# Interface edits in a nanobody against an HTH domain-containing protein

Target, an HTH domain-containing protein from Chitinophagaceae: MTTDIFDRIKRIDRLIQTKGTGTAGELAEKLCISRAQTYEYLNLMKDFGAPIKYCKYRQSYYYEEEGSFITSFINKRVLAERI

Starting nanobody, numbered sequentially along the chain: QVQLVESGGGLVQAGGSLRLSCAASGRSFSDYTMGWFRQAQGKEREFVATITGFLRTTYYTNSVKGRFTISRDDATNTVYLQMNSLKPEDTAIYYCAAFKAEVSRAEYRPENVAYWGQGTQVTVSS

Predicted starting complex, target first:
Amino acid sequence: MTTDIFDRIKRIDRLIQTKGTGTAGELAEKLCISRAQTYEYLNLMKDFGAPIKYCKYRQSYYYEEEGSFITSFINKRVLAERI
Amino acid sequence: QVQLVESGGGLVQAGGSLRLSCAASGRSFSDYTMGWFRQAQGKEREFVATITGFLRTTYYTNSVKGRFTISRDDATNTVYLQMNSLKPEDTAIYYCAAFKAEVSRAEYRPENVAYWGQGTQVTVSS
């Protein structure tokens, strides 16, 4: 369950970037999770600063400002050694 | 369609601890973000804490961070508020609240609560 969180965020991020989410219910179907779970992911992404909006004419979520989630760890040792 | 019943309130000395419980009845407890609000005499009802149903993300008002811990047990449909290092300023009626999952952190306000409990009194003496 917890290992799926980052994979689901990556999938949602891609779908939002391409404006291919559909409605909250359609996104839930694509992710094989409930509508409530889908809203929790969307709200978590908003909490991290993602400017997620919904366009009823396209029936898709989209980013108000272009951007993406990056899931990476940067080792402080690598940063210090580069300098 | 969801009923919420709080318990565990009472009188406690400053510096003490108290644990509030909120038993939820109804279907789909895990679909709701559960939380606590409080209302001191002569004040408006204010947000205290929330915990989401699946990701278990917690949010706290600044005045309780580090002292209060919200938790939930989906097996018993119960949400808890562990209150430590209590201060007289924490004296209030504490209300259990349920939000629909679409309600985001910015909207944790009384007008967006889907279901309320009846409240339990917490009194902190000096």

All structures and effects on binding described here are computed predictions, not laboratory measurements.

## The three CDR loops

Next to the starting design, which serves as the first template, the variant with D31W in CDR1 and L55R in CDR2 is predicted to bind far worse. In the template, binder Asp31 rests on target Ala36, and binder Leu55 lies among target Ile5, Glu40, Tyr41 and Leu44. The variant cannot be placed reliably. A charge probably suits that largely nonpolar patch poorly, although the bulky tryptophan may also contribute.

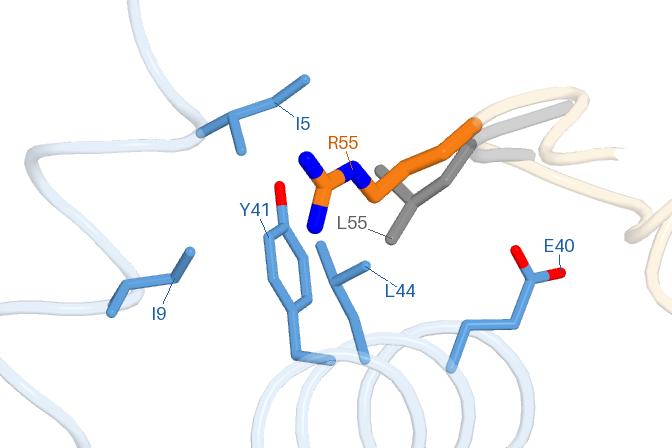
L55R overlaid on the template's pose near target Ile5, Tyr41 and Leu44, with the old side chain gray, the new one orange and target residues blue. The close-ups each come from a single predicted structure, whose polar contacts are dashed; the text goes by what most predictions agree on, which may be fewer bonds.

Once F54Y in CDR2 and K100G in CDR3 are introduced, the nanobody is predicted to bind more tightly. Binder Tyr54 keeps the phenylalanine's contacts with target Gln37 and Glu40 but leaves Ala36. Binder position 100 has no lasting target contact before or after, so the contacts do not explain the gain. Both edits enter the template.

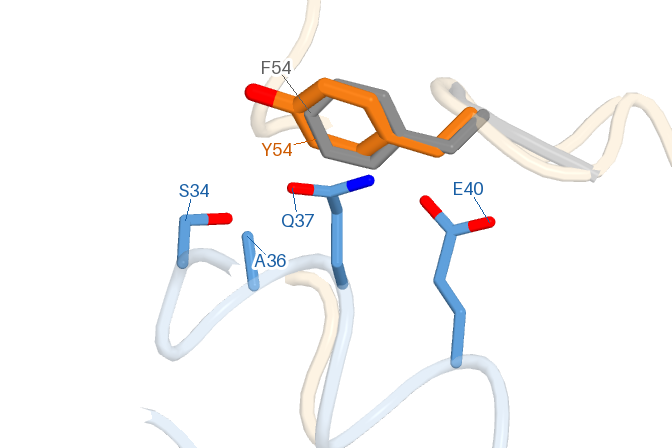
F54Y beside target Ala36, Gln37 and Glu40.

With S104H in CDR3, predicted binding is tighter than the template's. The serine only grazes target Asn43, whereas the histidine lies against Asn43 and Lys46 and hydrogen-bonds to Asp47. Its larger, polar ring apparently reaches a stretch of target helix that serine is too short to engage. The edit is carried forward.

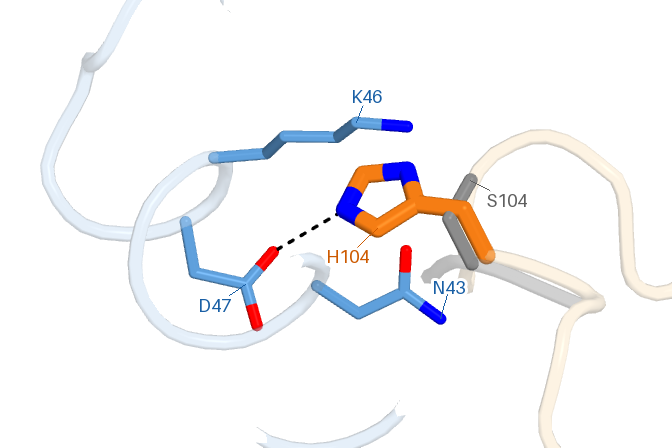
S104H beside target Asn43, Lys46 and Asp47.

Relative to the template, Y54H and T57S in CDR2, together with H104F, weaken the modelled association. Binder His54 still meets target Gln37 and adds packing on Ala36 and Glu40, while binder residue 57 remains at the margin of target Leu44. Binder Phe104 covers the histidine's site but cannot hydrogen-bond to target Asp47, and binder Arg105 loses its packing there. Poorer engagement of this acid is a plausible cause, though no edit is isolated.

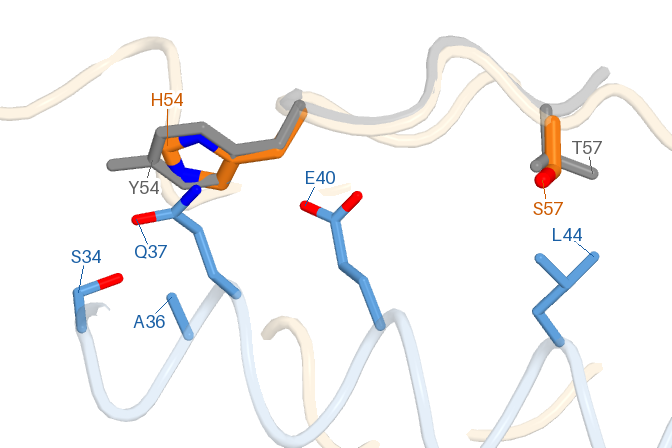
Y54H and T57S with target Ala36, Gln37, Glu40 and Leu44.

In the variant carrying D31S, Y54R and L55I, predicted binding is greatly diminished. No dependable complex emerges to compare with the template, where binder Tyr54 lies on target Gln37 and binder Leu55 occupies the nonpolar patch. Trading a ring for a flexible cation is the largest chemical change, but isoleucine's different branching or the shorter serine could also matter.

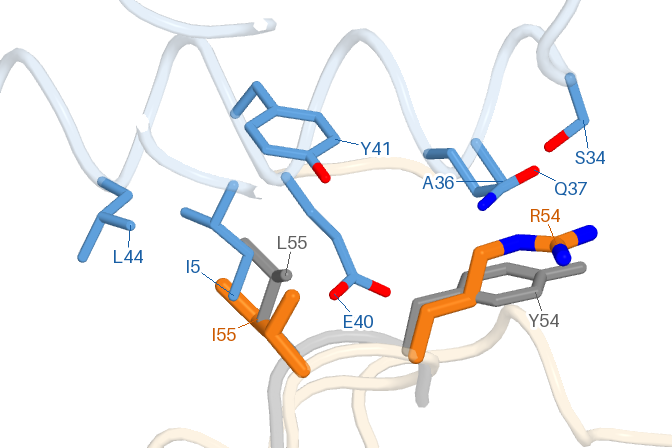
Y54R and L55I overlaid on the template's pose near target Ile5, Gln37, Glu40 and Leu44.

## The target helix from Ala36 to Asp47

The predicted effect of D31E in CDR1, T52H in CDR2 and E102G in CDR3 is strongly detrimental. Binder Glu31 retains the contact with target Ala36. Binder His52 touches target Glu40 without the threonine's hydrogen bond. Binder Gly102 only skims target Tyr39 and Asn43, where glutamate supplies packing and a backbone hydrogen bond, respectively. A new contact between binder Ala101 and target Tyr39 seems too little to compensate.

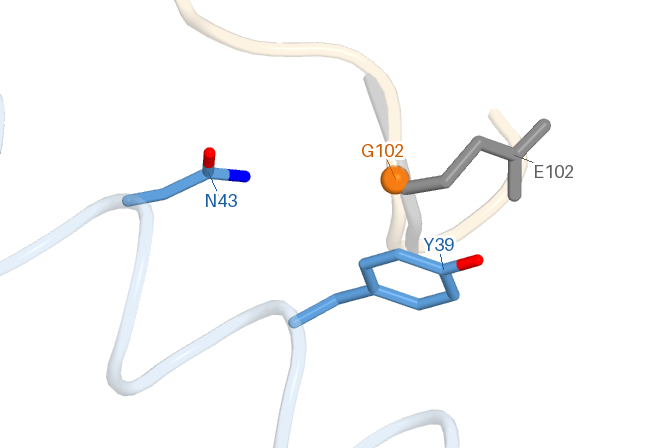
E102G near target Tyr39 and Asn43, with the template overlaid on the variant's pose.

Next to the template, the variant with Y54R and E102Q is expected to bind far worse. Its placement is uncertain, so the fate of the template's contacts with target Gln37, Tyr39 and Asn43 is unknown. Glutamine preserves the shape of glutamate while removing its charge. Because Y54R recurs in a second large loss, it is the likelier cause, though it is not tested alone.

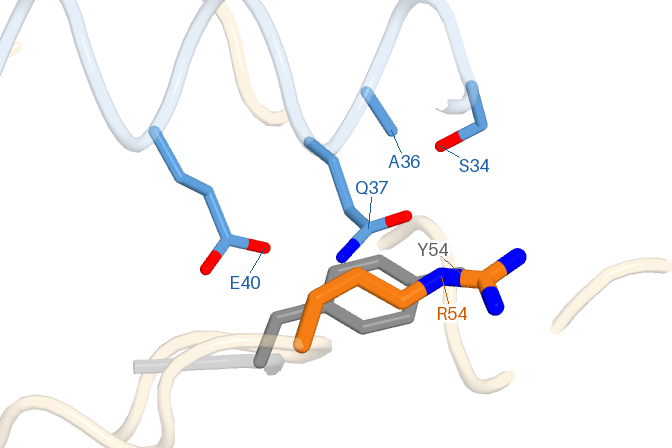
Y54R with target Ala36, Gln37 and Glu40.

Once D31T and the CDR3 edits V103L and R105T are introduced, the nanobody becomes a much weaker binder in the prediction. In the template, binder Val103 makes a backbone hydrogen bond to target Asn43, and binder Arg105 forms a salt bridge with target Asp47. Threonine cannot supply that charge pair, which may explain part of the loss, but the variant yields no trustworthy structure to check.

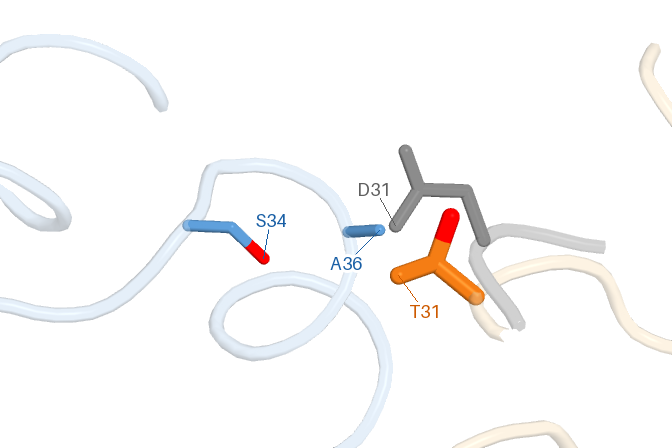
D31T overlaid on the template's pose near target Ser34 and Ala36.

## The target patch around Ile5, Tyr41 and Leu44

With L55K, E102R and V103N, predicted binding is far looser than the template's. The edits put a charge in place of the leucine at the nonpolar patch, reverse the charge beside target Tyr39 and make binder position 103 polar. No reliable binding mode results. The lysine echoes the earlier arginine at binder position 55, although any of these edits could contribute.

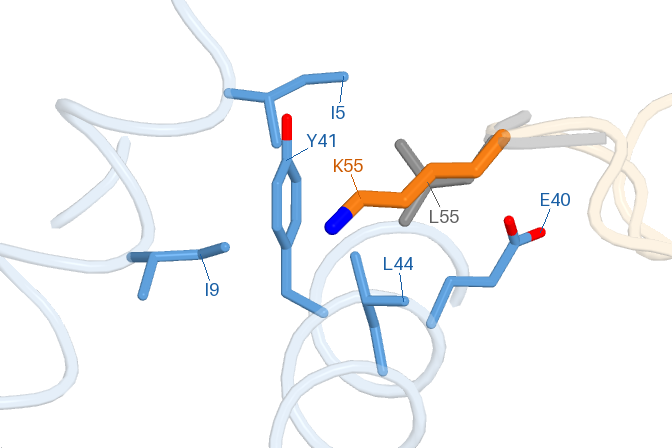
L55K overlaid on the template's pose near target Ile5, Tyr41 and Leu44.

Relative to the template, Y54F and L55Q greatly weaken the predicted association, and the complex becomes ill defined. Binder Phe54 is compatible with the interface in the starting design, so suspicion falls mainly on binder Gln55. Its amide would be costly to bury against target Ile5 and Leu44, suggesting that even an uncharged polar group is a poor substitute for leucine.

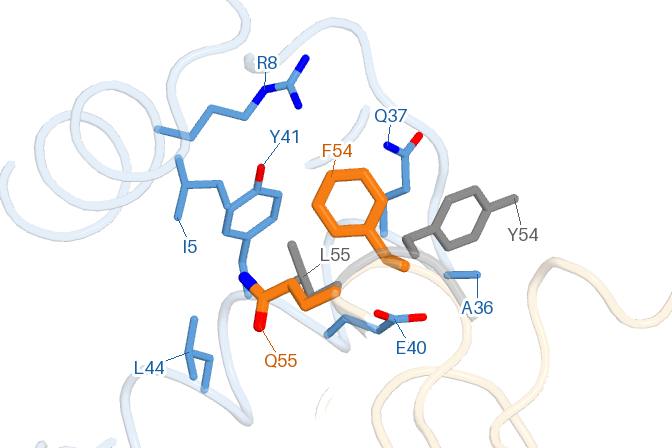
L55Q and Y54F overlaid on the template's pose near target Ile5, Gln37, Tyr41 and Leu44.

In the variant carrying L55W, E102I and H104S, computed binding is sharply diminished. Binder Trp55 keeps target Glu40 and Tyr41 but loses Ile5 and Leu44, and binder Ser104 lacks the hydrogen bond to target Asp47. Binder Ile102 extends from target Tyr39 to Leu42, Lys46, Ile52 and Tyr61, while binder Asp31 leaves target Ala36 and forms a salt bridge with Arg35. The backbone bonds from binder residues 101 and 102 to target Asn43 disappear. The nanobody seems to shift, perhaps because tryptophan is too large, and the new contacts do not offset the losses.

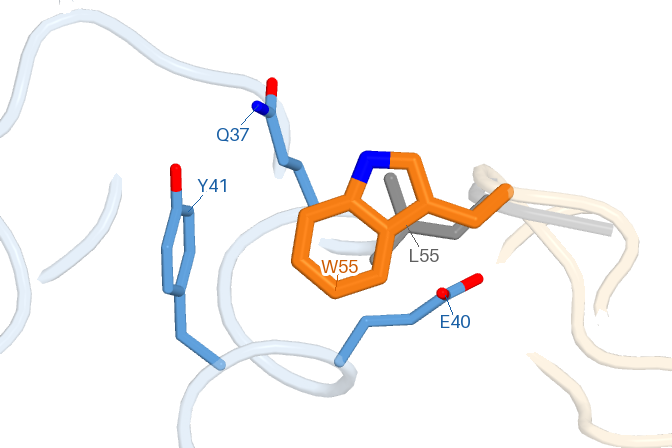
L55W near target Gln37, Glu40 and Tyr41, with the template overlaid on the variant's pose.

The predicted effect of S28T in CDR1 together with L55F is roughly neutral. Binder residue 28 has no stable target contact in either form. Binder Phe55 reproduces the leucine's contacts with target Ile5, Glu40, Tyr41 and Leu44, although binder Thr52 loses its packing against target Glu40. The patch appears to accept a phenyl ring about as well as leucine, and the template is unchanged.

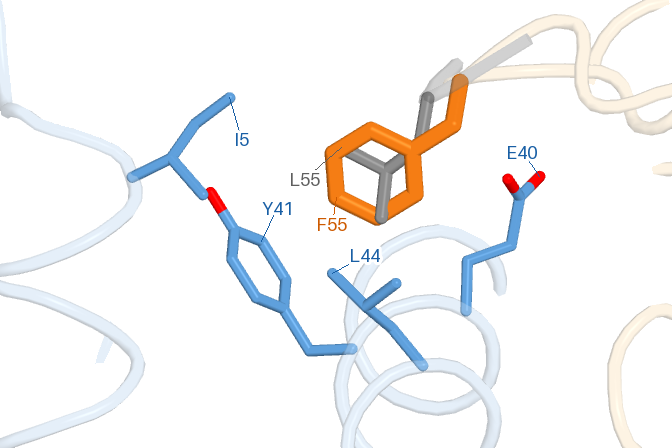
L55F among target Ile5, Glu40, Tyr41 and Leu44.

## CDR2 at target Glu40 and CDR3 at target Asn43

Next to the template, the Y54K variant is predicted to bind far worse. Binder Tyr54 rests on target Gln37 and makes a backbone hydrogen bond to Glu40, whereas the lysine variant has no credible placement. This single edit shows the position's sensitivity and agrees with both Y54R variants: a flexible cation apparently cannot replace the flat ring.

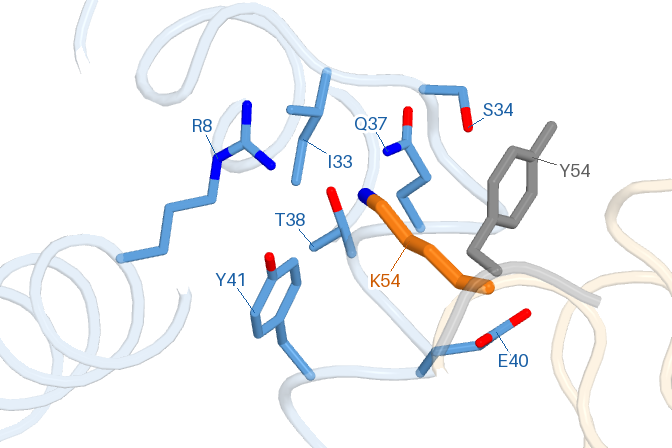
Y54K overlaid on the template's pose near target Arg8, Gln37, Glu40 and Tyr41.

Once V103M is introduced, the nanobody is predicted to bind neither more tightly nor more weakly. Binder residue 103 bonds to target Asn43 through its backbone in both forms, which probably explains the tolerance. Binder His104 gains a hydrogen bond to the backbone of target Asn43 and packing on Asp47, while binder Arg105 loses its packing on that aspartate. The template stays as it is.

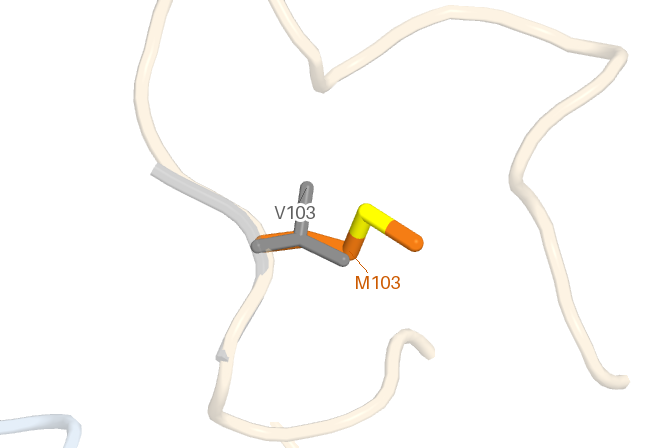
V103M, with no target residue near enough to be drawn.

With G53V, L55I and H104R, expected binding is far looser than the template's. In the template, binder Gly53 in CDR2 makes a backbone hydrogen bond to target Glu40, and a branched side chain could distort that close approach. Arginine also replaces the histidine ring that sits against target Asn43 and Lys46. The variant's structure is too uncertain to separate these possibilities from an effect of the isoleucine.

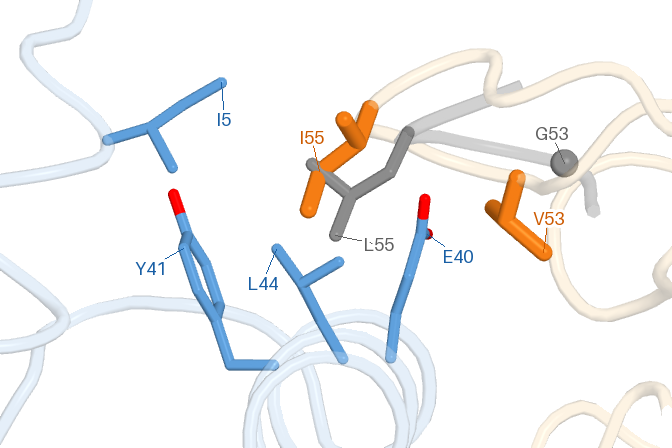
L55I and G53V with target Ile5, Glu40, Tyr41 and Leu44.

Relative to the template, L55F, T57I and V103M strengthen the predicted association. Binder Phe55 and Met103 keep their predecessors' contacts, and binder Ile57, like threonine, only brushes target Leu44. At target Asn43, binder His104 gains a hydrogen bond and binder Glu102 loses one, while binder Thr52 and Arg105 lose some packing. L55F and V103M each appear in an earlier neutral variant, so the gain may come from the more hydrophobic Ile57 or from the combination; the contacts do not settle this. All three edits enter the template.

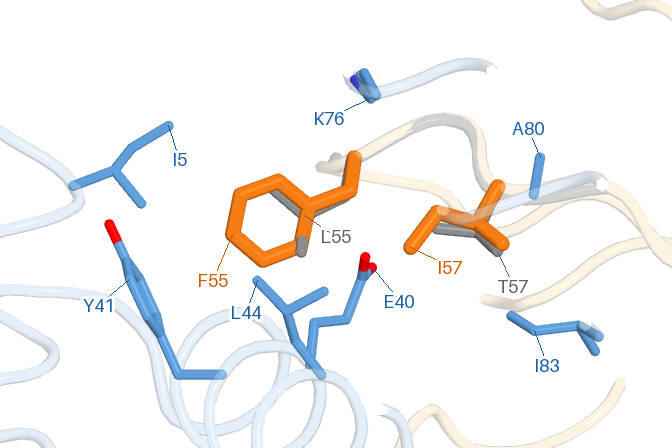
L55F and T57I near target Ile5, Tyr41, Leu44 and Ile83, with the preceding template overlaid on the variant's pose.

In the Y54S variant, predicted binding is greatly diminished. Binder Tyr54 in the current template lies against target Gln37, Glu40 and Tyr41. Serine keeps the backbone hydrogen bond to target Glu40 and adds another bond to it, but loses all of that packing. The ring's broad surface thus appears to be worth more than an extra polar contact.

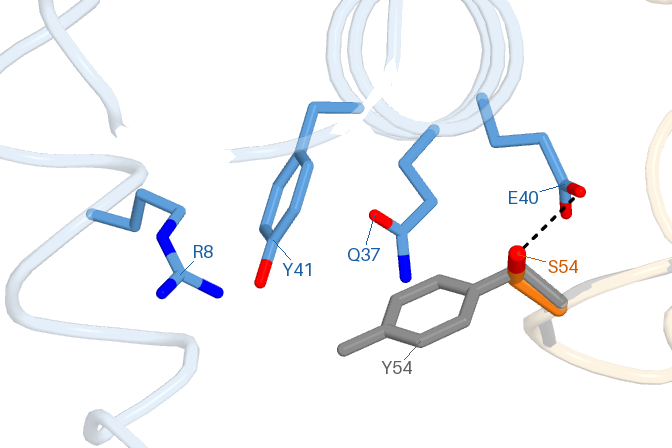
Y54S with target Arg8, Gln37, Glu40 and Tyr41.

The predicted effect of H104K is detrimental. Binder Lys104 forms a salt bridge with target Asp47 but gives up the histidine's packing on target Lys46 and its bond to the backbone of target Asn43. Binder Arg105 loses its own salt bridge, and a backbone bond to target Asn43 passes from binder Met103 to Glu102. Lysine seems merely to take over its neighbour's charge pair, at the cost of the ring's contacts.

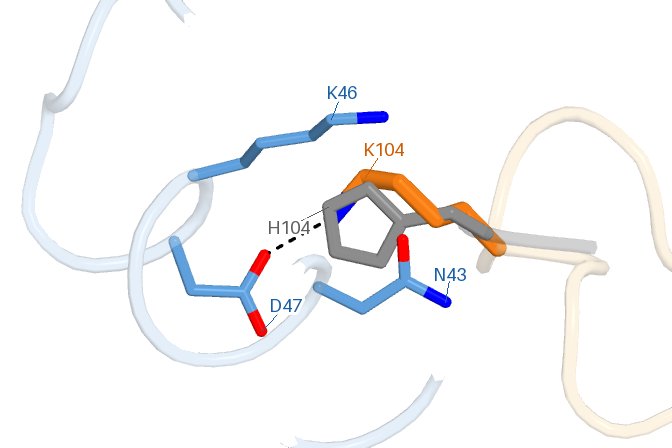
H104K beside target Asn43, Lys46 and Asp47.

## The whole interface

The best design carries F54Y, L55F, T57I, K100G, V103M and S104H. It is predicted to bind far better than the starting nanobody, and its interface is modelled with confidence.

Final design: QVQLVESGGGLVQAGGSLRLSCAASGRSFSDYTMGWFRQAQGKEREFVATITGYFRITYYTNSVKGRFTISRDDATNTVYLQMNSLKPEDTAIYYCAAFGAEMHRAEYRPENVAYWGQGTQVTVSS

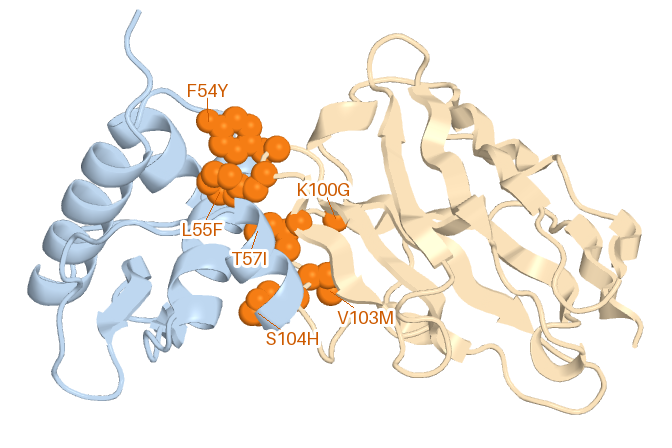
The final complex, with the target pale blue, the binder pale orange and side chains that differ from the start as orange spheres.

The predictions favor a binder that holds target Glu40 with CDR2 and target Asn43 and Asp47 with CDR3. In CDR2, they favor a small hydrogen-bonding threonine at 52 and glycine at 53, although neither is varied alone. Binder position 54 does best with an aromatic ring such as tyrosine against target Gln37, and lysine or serine there is very costly. Binder position 55 suits leucine or phenylalanine against target Ile5, Tyr41 and Leu44. Charged or polar residues, tryptophan and isoleucine at that position all accompany large predicted losses, always alongside other edits.

In CDR3, the predictions favor histidine at 104, which combines packing with hydrogen bonding, over serine or lysine. They also support keeping binder Arg105 paired with target Asp47 and binder Glu102 against target Tyr39, on the weaker evidence of combined edits. Binder position 103 acts through its backbone and accepts valine or methionine, while the separate contributions of binder Ile57 and Gly100 remain unresolved. Overall, the predictions disfavor gaining a hydrogen bond or salt bridge at the expense of a well-packed ring.